# Nanobody variants against an Asp23/Gls24 family protein

The target is an Asp23/Gls24 family envelope stress response protein from Chloroflexota, or possibly one domain of it.

Target sequence: MSEGQRVKVPPVMVIQVEDSMDVMLARNIARRAASLLGFNTASRAQVASAVASLVGIILNAGERQVINLHGLRQGIDVGIQVVCDAPWLADASPENATVALRAKMGKIMDEISLVPTAVPHIEMVLWLTAERSKQSSPPHS

Starting nanobody (VHH): QLQLVESGGGLVQAGGSMRLSCAASRNLTLFVTGWHRQAPGKQRELVAKIGWRRIYYADSVKGRFTISRDNTKNTVYLQMNSLKVEDTAVYYCAAKNIFTGRTYWGQGTQVTVSS

Predicted structure:
Amino acid sequence: MSEGQRVKVPPVMVIQVEDSMDVMLARNIARRAASLLGFNTASRAQVASAVASLVGIILNAGERQVINLHGLRQGIDVGIQVVCDAPWLADASPENATVALRAKMGKIMDEISLVPTAVPHIEMVLWLTAERSKQSSPPHS
Amino acid sequence: QLQLVESGGGLVQAGGSMRLSCAASRNLTLFVTGWHRQAPGKQRELVAKIGWRRIYYADSVKGRFTISRDNTKNTVYLQMNSLKVEDTAVYYCAAKNIFTGRTYWGQGTQVTVSS
């Protein structure tokens, strides 16, 4: 893990989730944000899938919420962060809700957590690694 | 695995009251829960559902029915007041996991409102 405080960086994108018709837009916004940060096609699909799963969680709870996406920097590391308030999870233990959330998302993101503030919120992070980056030169084989 | 068992149905006169209960085999705090009903020859319809901060009622029952949930007892309730003959139906408890989207149903309980 990189040292230092985490800093929000561009791009900054907002997804309003109101009904099932928002899923496709949410996936496209997630792909665009990941592309602007330099993620390759496979990693853009990972972020889009995580965001689509989050849209499903919101709608299944009977909620309307806003998903925020932004670049994230910590020291020399760069990534993408996805944040969403999840007030409906306040009635569950943070441990049980976190386990359920991670089971739903699998290992699609590097970090998946429920932050148990007065209004709980879901945070997800995918770090930009060499294997996740757009290639700047062709592979040798 | 989630099991739901309804109780409290039966025969009631129009204008009367009835309380339905739905006992769940496990904790419901990760579920959106509610009641559906199906009258003879009609499609099943949502009556009420309860999420964390939002409660929904069908227009036909607003002001007469109240949904509530006791998470310590793993139980969802439907208080039905001012019952009408058109409320006659089989009432089904439903719980939908907010992470997986899987919906679990009870077996149903008959509510019959006589004039």
């Amino acid at each position: 893990m990189s040292e230092g405080q985490r800093v929000k960086v561009p791009p900054v994108m907002v997804i309003q989730v109101e009904d099932s018709m928002d899923v496709m837009l949410a996936r496209n916004i997630a792909r665009r944000a990941a592309s602007l940060l330099g993620f390759n096609t496979a990693s853009r699909a990972q972020v889009a899938s995580a965001v689509a799963s989050l849209v499903g969680i919101i709608l299944n709870a009977g909620e309307r919420q806003v998903i925020n996406l932004h670049g994230l920097r910590q020291g020399i590391d760069v990534g993408i962060q996805v944040v969403c308030d999840a007030p409906w999870l306040a009635d569950a233990s943070p441990e049980n809700a976190t386990v359920a959330l991670r089971a739903k998302m699998g290992k699609i993101m590097d970090e998946i957590s429920l932050v148990p503030t007065a209004v709980p919120h879901i945070e997800m992070v995918l770090w930009l690694t060499a294997e996740r980056s757009k290639q700047s030169s062709p592979p040798h084989s | 695995q989630l099991q739901l068992v309804e109780s409290g149905g039966g025969l009631v006169q129009a204008g009367g009251s009835m309380r339905l209960s739905c006992a769940a085999s496990r904790n419901l705090t990760l579920f959106v829960t509610g009641w559906h009903r199906q009258a003879p020859g009609k499609q099943r319809e949502l009556v009420a559902k309860i999420g964390w901060r939002r409660i929904y009622y069908a227009d036909s029952v607003k002001g007469r029915f109240t949904i509530s949930r006791d998470n310590t007892k793993n139980t969802v309730y439907l208080q039905m007041n001012s019952l009408k003959v058109e409320d006659t139906a089989v009432y089904y408890c439903a719980a939908k996991n907010i992470f997986t989207g899987r919906t679990y149903w009870g077996q149903g309980t008959q509510v019959t409102v006589s004039s």

The site on the target combines helical residues (Ile57, Asn60, Ala61, Asn96, Ala97, Ala100, Leu101 and Lys104) with loop residues (Gly62, Glu63 and Pro87 to Ala92). Numbering runs sequentially along each chain and follows no antibody scheme.

All structures and binding changes here come from a model's assessment of each interface, not from measurement. Each variant carries replacements in the nanobody and is compared with its parent, the best design so far.

## 1. N97H/G101H

Asn97 and Gly101 lie in CDR3. The model cannot reliably place the starting nanobody on the target, so their contacts are unknown. Is histidine at both positions predicted to favour binding or disfavour it?

It disfavours predicted binding, and the parent stays. The variant's placement is also uncertain, so no contact explains the result.

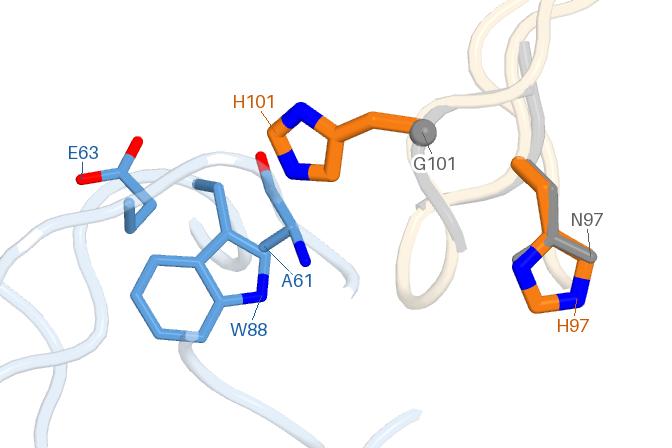
N97H/G101H near target Ala61, Glu63 and Trp88, with the parent overlaid on the variant's pose, old side chains gray, new ones orange and target residues blue. Dashes in these pictures mark polar contacts in a single prediction; the text goes by what most predictions agree on, which may be fewer bonds.

## 2. N97R/F99H

In CDR3, Asn97 becomes a positively charged arginine and Phe99 a more polar histidine. Is it true that variant and parent are predicted to bind about equally?

No, the variant is predicted to bind worse and is set aside. Neither design settles clearly enough to show why.

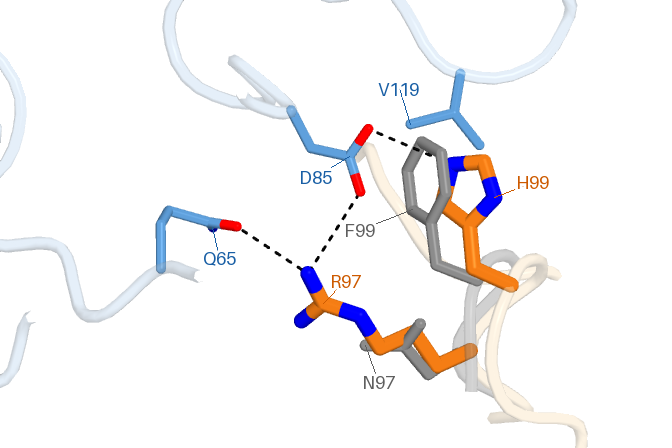
N97R/F99H near target Gln65, Asp85 and Val119, with the parent overlaid on the variant's pose.

## 3. F99Y

This replacement adds one hydroxyl to Phe99, whose partners are unresolved. Would it impair modelled recognition of the target?

Yes, modelled recognition suffers, and phenylalanine stays. The position may prefer a wholly nonpolar ring, though no dependable structure backs that inference.

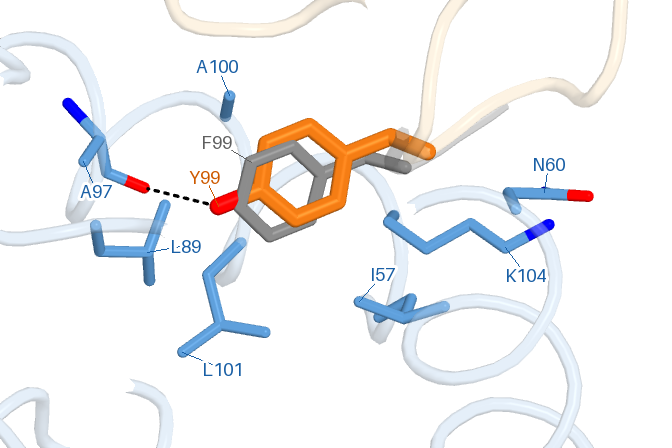
F99Y among target Ile57, Leu89, Ala100 and Leu101.

## 4. K96E/G101L

In CDR3, glutamate reverses the charge of Lys96 and leucine adds bulk at Gly101. Does the model expect the pair to help binding or hinder it?

It expects the pair to hinder binding, so neither is kept. With the complex unresolved, the effects of charge and bulk cannot be separated.

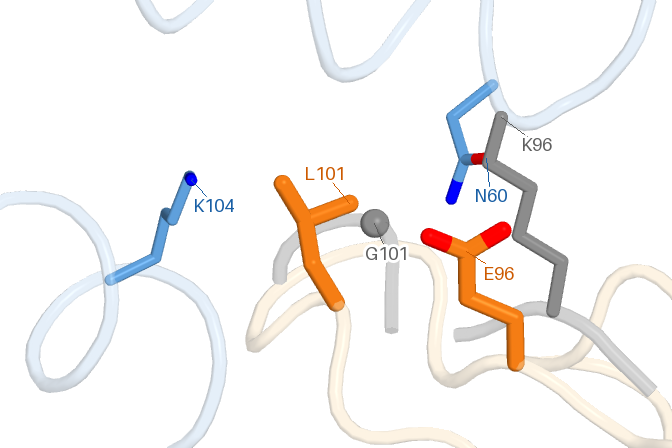
K96E/G101L beside target Asn60 and Lys104.

## 5. G51L/F99G

Gly51 in CDR2 gains a leucine side chain while Phe99 loses its side chain altogether. Predicted binding stays about level: true or false?

False; predicted binding weakens, and the parent stands. Losing the ring may contribute, but the contacts are too uncertain to tell.

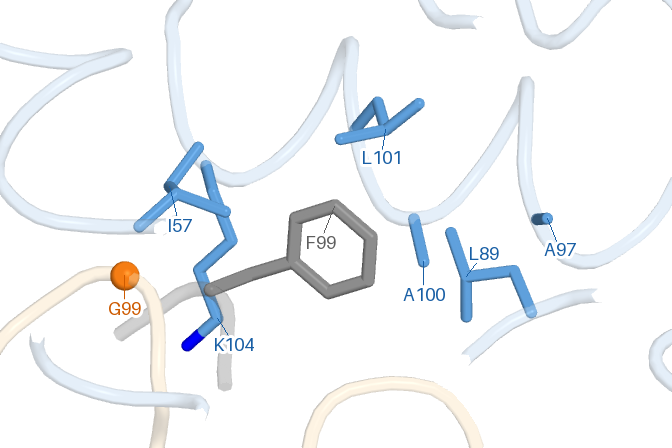
F99G among target Ile57, Leu89, Ala100 and Leu101.

## 6. L30K/I98G

Two hydrophobic residues go, with Leu30 in CDR1 becoming lysine and Ile98 in CDR3 becoming glycine. Is recognition expected to suffer?

It is expected to suffer, and both replacements are dropped. Less nonpolar surface is a possible reason, although the model offers no firm arrangement to check.

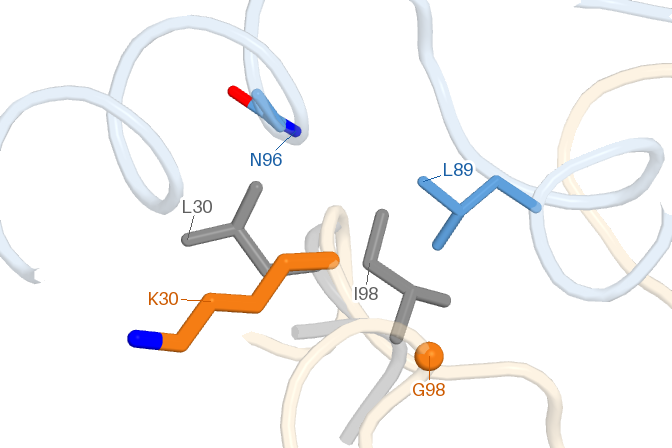
L30K/I98G near target Leu89 and Asn96, with the parent overlaid on the variant's pose.

## 7. W52M/I98W

Trp52 in CDR2 becomes a flexible methionine, and Ile98 becomes a bulky tryptophan. Does this favour or disfavour computed binding?

It disfavours computed binding, leaving the parent in place. The nanobody's position remains doubtful and the cause unknown.

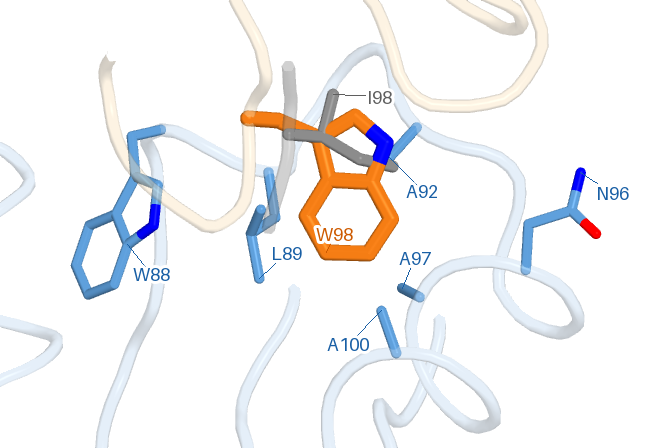
I98W near target Trp88, Leu89 and Ala97, with the parent overlaid on the variant's pose.

## 8. T29L/I98D

Thr29 in CDR1 becomes more hydrophobic, while Ile98 becomes acidic. Do variant and parent bind about equally in the model?

No, the modelled variant binds worse and is discarded. Burying an aspartate would be costly, but whether this one is buried cannot be established.

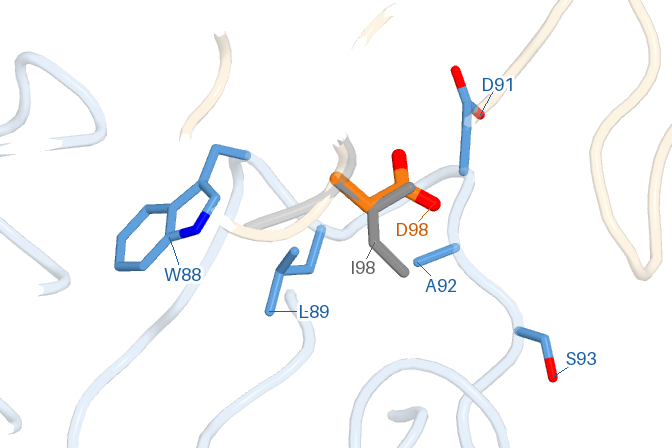
I98D near target Trp88, Asp91 and Ala92, with the parent overlaid on the variant's pose.

## 9. F99A

The side chain of Phe99 is cut back to a methyl group. Would this impair predicted recognition?

Yes, predicted recognition declines, so Phe99 remains. Contacts are again unresolved, but together with F99Y this suggests that both size and nonpolar character matter.

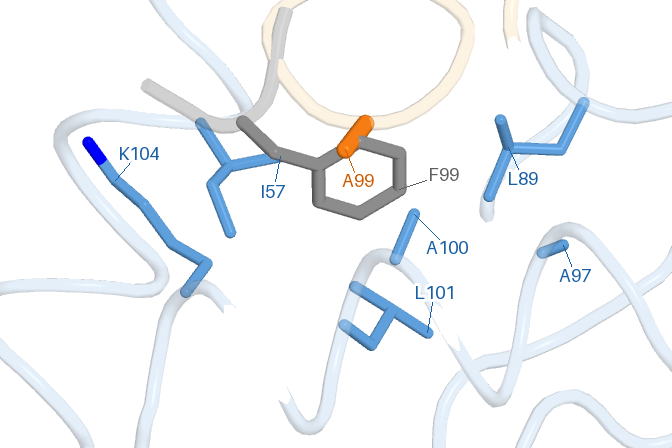
F99A among target Ile57, Leu89, Ala100 and Leu101.

## 10. T33S

Thr33 in CDR1, which has no established target partner, loses a methyl group and keeps its hydroxyl. Is this predicted to favour binding or disfavour it?

It greatly favours predicted binding, and the variant becomes the parent. The nanobody now takes a well-defined position on the target, yet Ser33 makes no consistent contact there. The effect is presumably indirect, perhaps because the smaller side chain lets neighbouring loops settle.

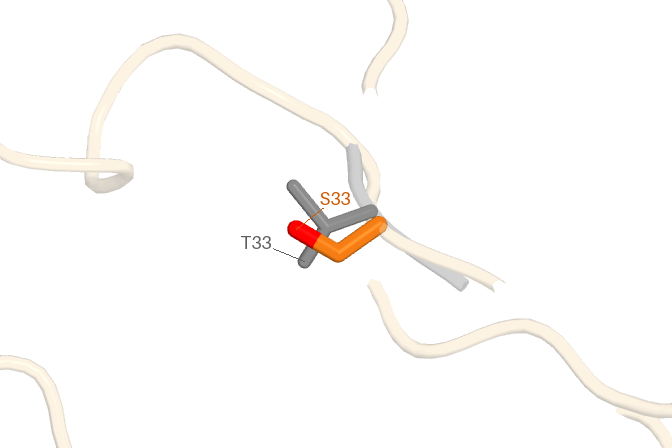
T33S, with no target residue close enough to be drawn.

## 11. N97S/F99S

Serine replaces both Asn97, which grazes target Asn60, and Phe99, which nestles against target Ile57, Leu89, Ala100 and Leu101. Computed binding stays about the same: true or false?

False; computed binding is far worse, and the T33S parent stays. The model can no longer place the nanobody reliably. Removing the ring from a hydrophobic patch is the likelier cause, in line with the single replacements of Phe99, though N97S may contribute.

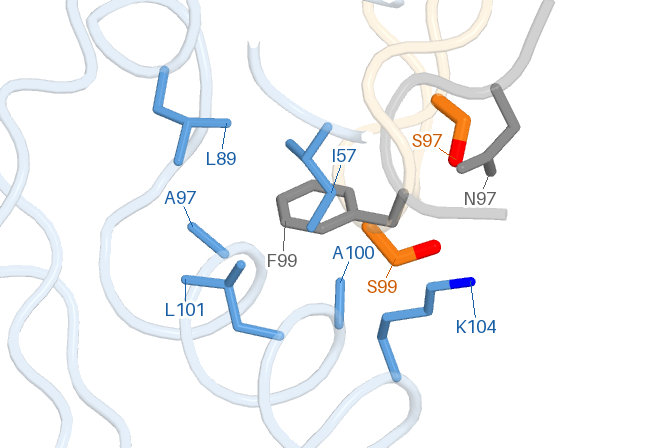
N97S/F99S near target Ile57, Leu89, Ala100 and Leu101.

## 12. W52K/G101T

Trp52 lies against target Pro87, Trp88 and Ala90 and hydrogen-bonds to target Asp91, while Gly101 just reaches target Asn60. Would lysine and threonine in their places impair modelled recognition?

Yes, modelled recognition is severely impaired, and neither is kept. The complex loses its clear arrangement. Lysine may fit poorly against the target loop, or threonine may strain CDR3 where glycine allowed flexibility.

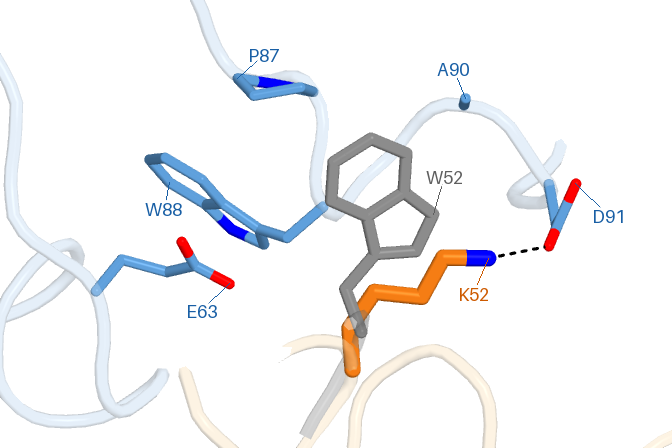
W52K beside target Pro87, Trp88, Ala90 and Asp91.

## 13. L30V/T100S

Leu30 rests on target Ala92 and Ala97, and Thr100 in CDR3 brushes target Asn60. Does shrinking both help or hinder predicted binding?

It hinders predicted binding, so the parent is retained. Val30 only skims target Leu89 and Ala92, and Ser100 lightly meets target Asn60 and Lys104. Elsewhere, binder Trp52 loses its hydrogen bond to target Asp91, and binder Arg54 its packing against target Glu63. Valine may be too short to seat CDR1, but its effect is not isolated.

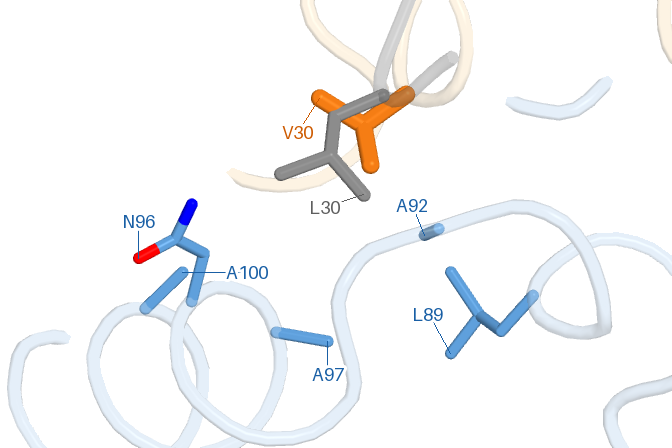
L30V near target Leu89, Ala92 and Ala97.

## 14. G51V/K96S

Gly51, in marginal contact with target Ala61, becomes valine. Lys96, which leans on target Asn60, becomes serine. Are variant and parent expected to bind about equally?

No, the variant is expected to bind better and becomes the parent. Val51 lightly touches target Ala61 and Trp88, while Ser96 has no lasting target partner. Binder Ile98 now packs against target Trp88 instead of Asn60. Binder Leu30 loses its packing with target Ala92, and binder Trp52 its hydrogen bond to target Asp91. More hydrophobic contact around target Trp88 may outweigh these losses, though neither replacement can take sole credit.

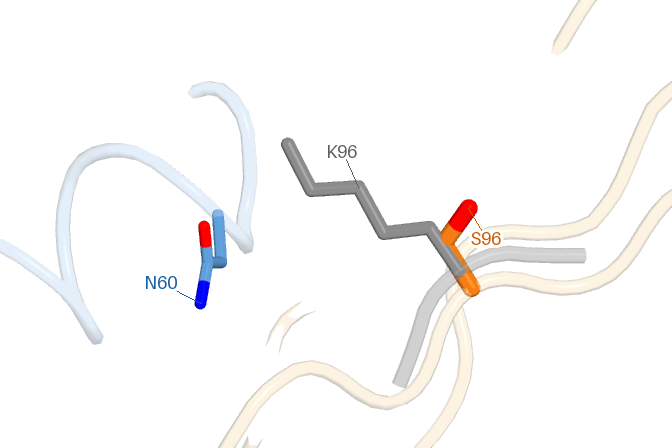
K96S beside target Asn60.

## 15. R54Y

Arg54 in CDR2 lies against target Glu63 and forms a salt bridge with it. Would tyrosine here impair computed recognition?

Yes, computed recognition falls sharply, and arginine stays. The variant has no dependable placement. Tyrosine supplies bulk but no positive charge, so this single replacement suggests that the salt bridge is an important anchor.

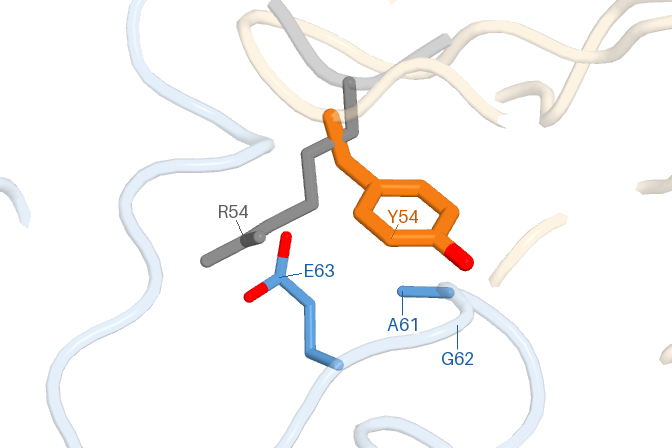
R54Y beside target Ala61, Gly62 and Glu63.

## 16. R54Y/N97Q

Arg54, the partner of target Glu63, again becomes tyrosine, while Asn97, at the edge of target Asn60, lengthens to glutamine. Does the combination favour or disfavour predicted binding?

It strongly disfavours predicted binding and is dropped. Placement is again uncertain. R54Y alone produces a large loss, and glutamine apparently cannot make up for it.

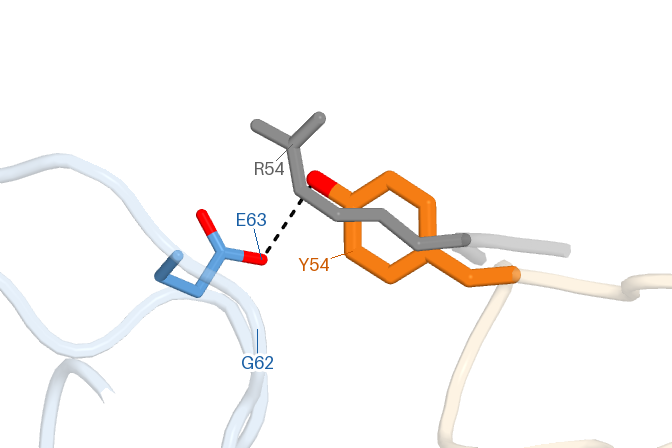
R54Y beside target Gly62 and Glu63.

## 17. W52G/S96K

Trp52, which covers target Pro87, Trp88, Ala90 and Asp91 and hydrogen-bonds to the backbone of that proline, becomes glycine. Ser96, with no regular target contact, returns to lysine. Modelled binding is about unchanged: true or false?

False; modelled binding improves, and this variant becomes the parent. Gly52 forms a backbone-to-backbone hydrogen bond with target Trp88, binder Val51 now packs against that same residue, and Lys96 regains target Asn60. Removing the large ring may let CDR2 approach the target loop more closely, although the restored lysine could also account for the gain.

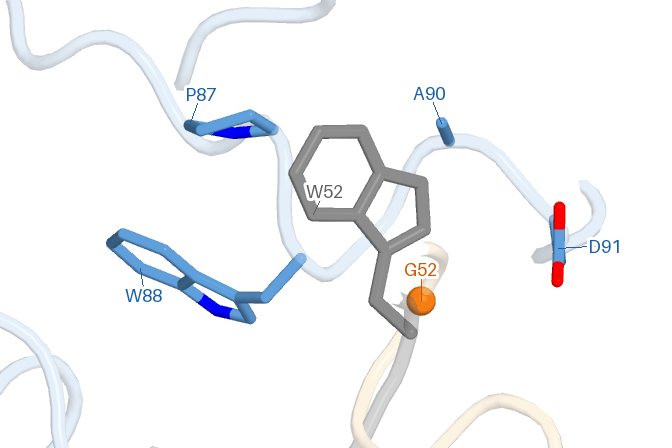
W52G beside target Pro87, Trp88, Ala90 and Asp91.

## 18. L30I/V51T

Leu30, resting on target Ala97, becomes its isomer isoleucine. Val51, against target Trp88, becomes the similarly shaped threonine. Would these replacements impair predicted recognition?

Yes, predicted recognition is far poorer, and the parent stays. Ile30 only grazes target Ala92, while Thr51 still sits against target Trp88. Altered branching at position 30 or a hydroxyl in a nonpolar contact may be responsible, though these modest contact changes hardly explain so large a loss.

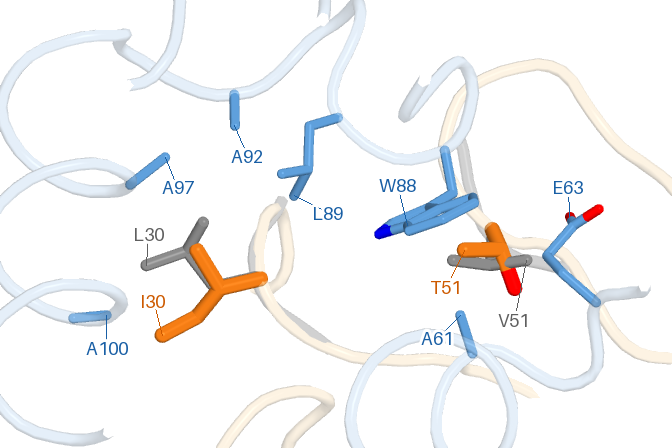
L30I/V51T near target Ala61, Trp88, Ala92 and Ala97.

## What the target wants from a binder

The best design overall is variant 17. It differs from the start by T33S/G51V/W52G, has a confidently modelled interface and is predicted to bind far better.

Its sequence: QLQLVESGGGLVQAGGSMRLSCAASRNLTLFVSGWHRQAPGKQRELVAKIVGRRIYYADSVKGRFTISRDNTKNTVYLQMNSLKVEDTAVYYCAAKNIFTGRTYWGQGTQVTVSS

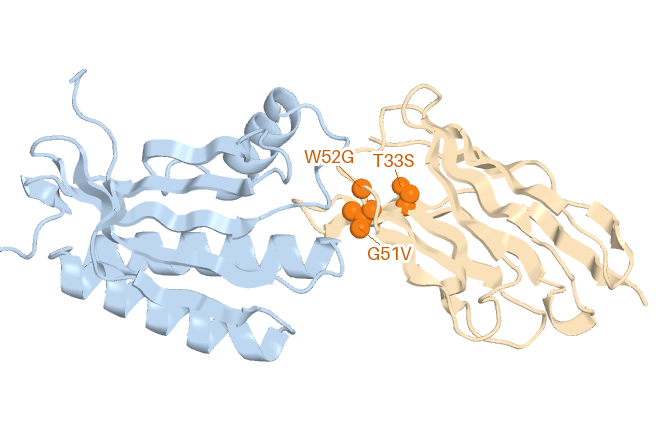
The whole final complex, with the target pale blue, the binder pale orange and side chains that differ from the start as orange spheres.

The predictions favour well-fitted nonpolar side chains against the target's hydrophobic surface. Binder Phe99 meets target Ile57, Leu89, Ala100, Leu101 and Lys104, and binder Leu30 rests on target Ala97. Target Trp88 is met by binder Val51 and Ile98, and target Ala61 by binder Val32 and Ile98.

They also favour positive or polar partners for the target's acidic residues. Target Glu63 takes a salt bridge from binder Arg54 and a hydrogen bond from Tyr56, while target Asp91 takes the same pair of interactions from binder Arg53 and framework Asn71. Of these four, only Arg54 is tested.

Small residues matter too. The model clearly prefers serine to threonine at binder position 33, and it favours Gly52, with its backbone hydrogen bond, in company with Val51 and Lys96.

The predictions argue against giving up Arg54 or making Phe99 smaller or more polar. Variants that replace binder Leu30, Asn97, Ile98 or Gly101 also fare worse, but each carries a second replacement, so those cautions are less certain.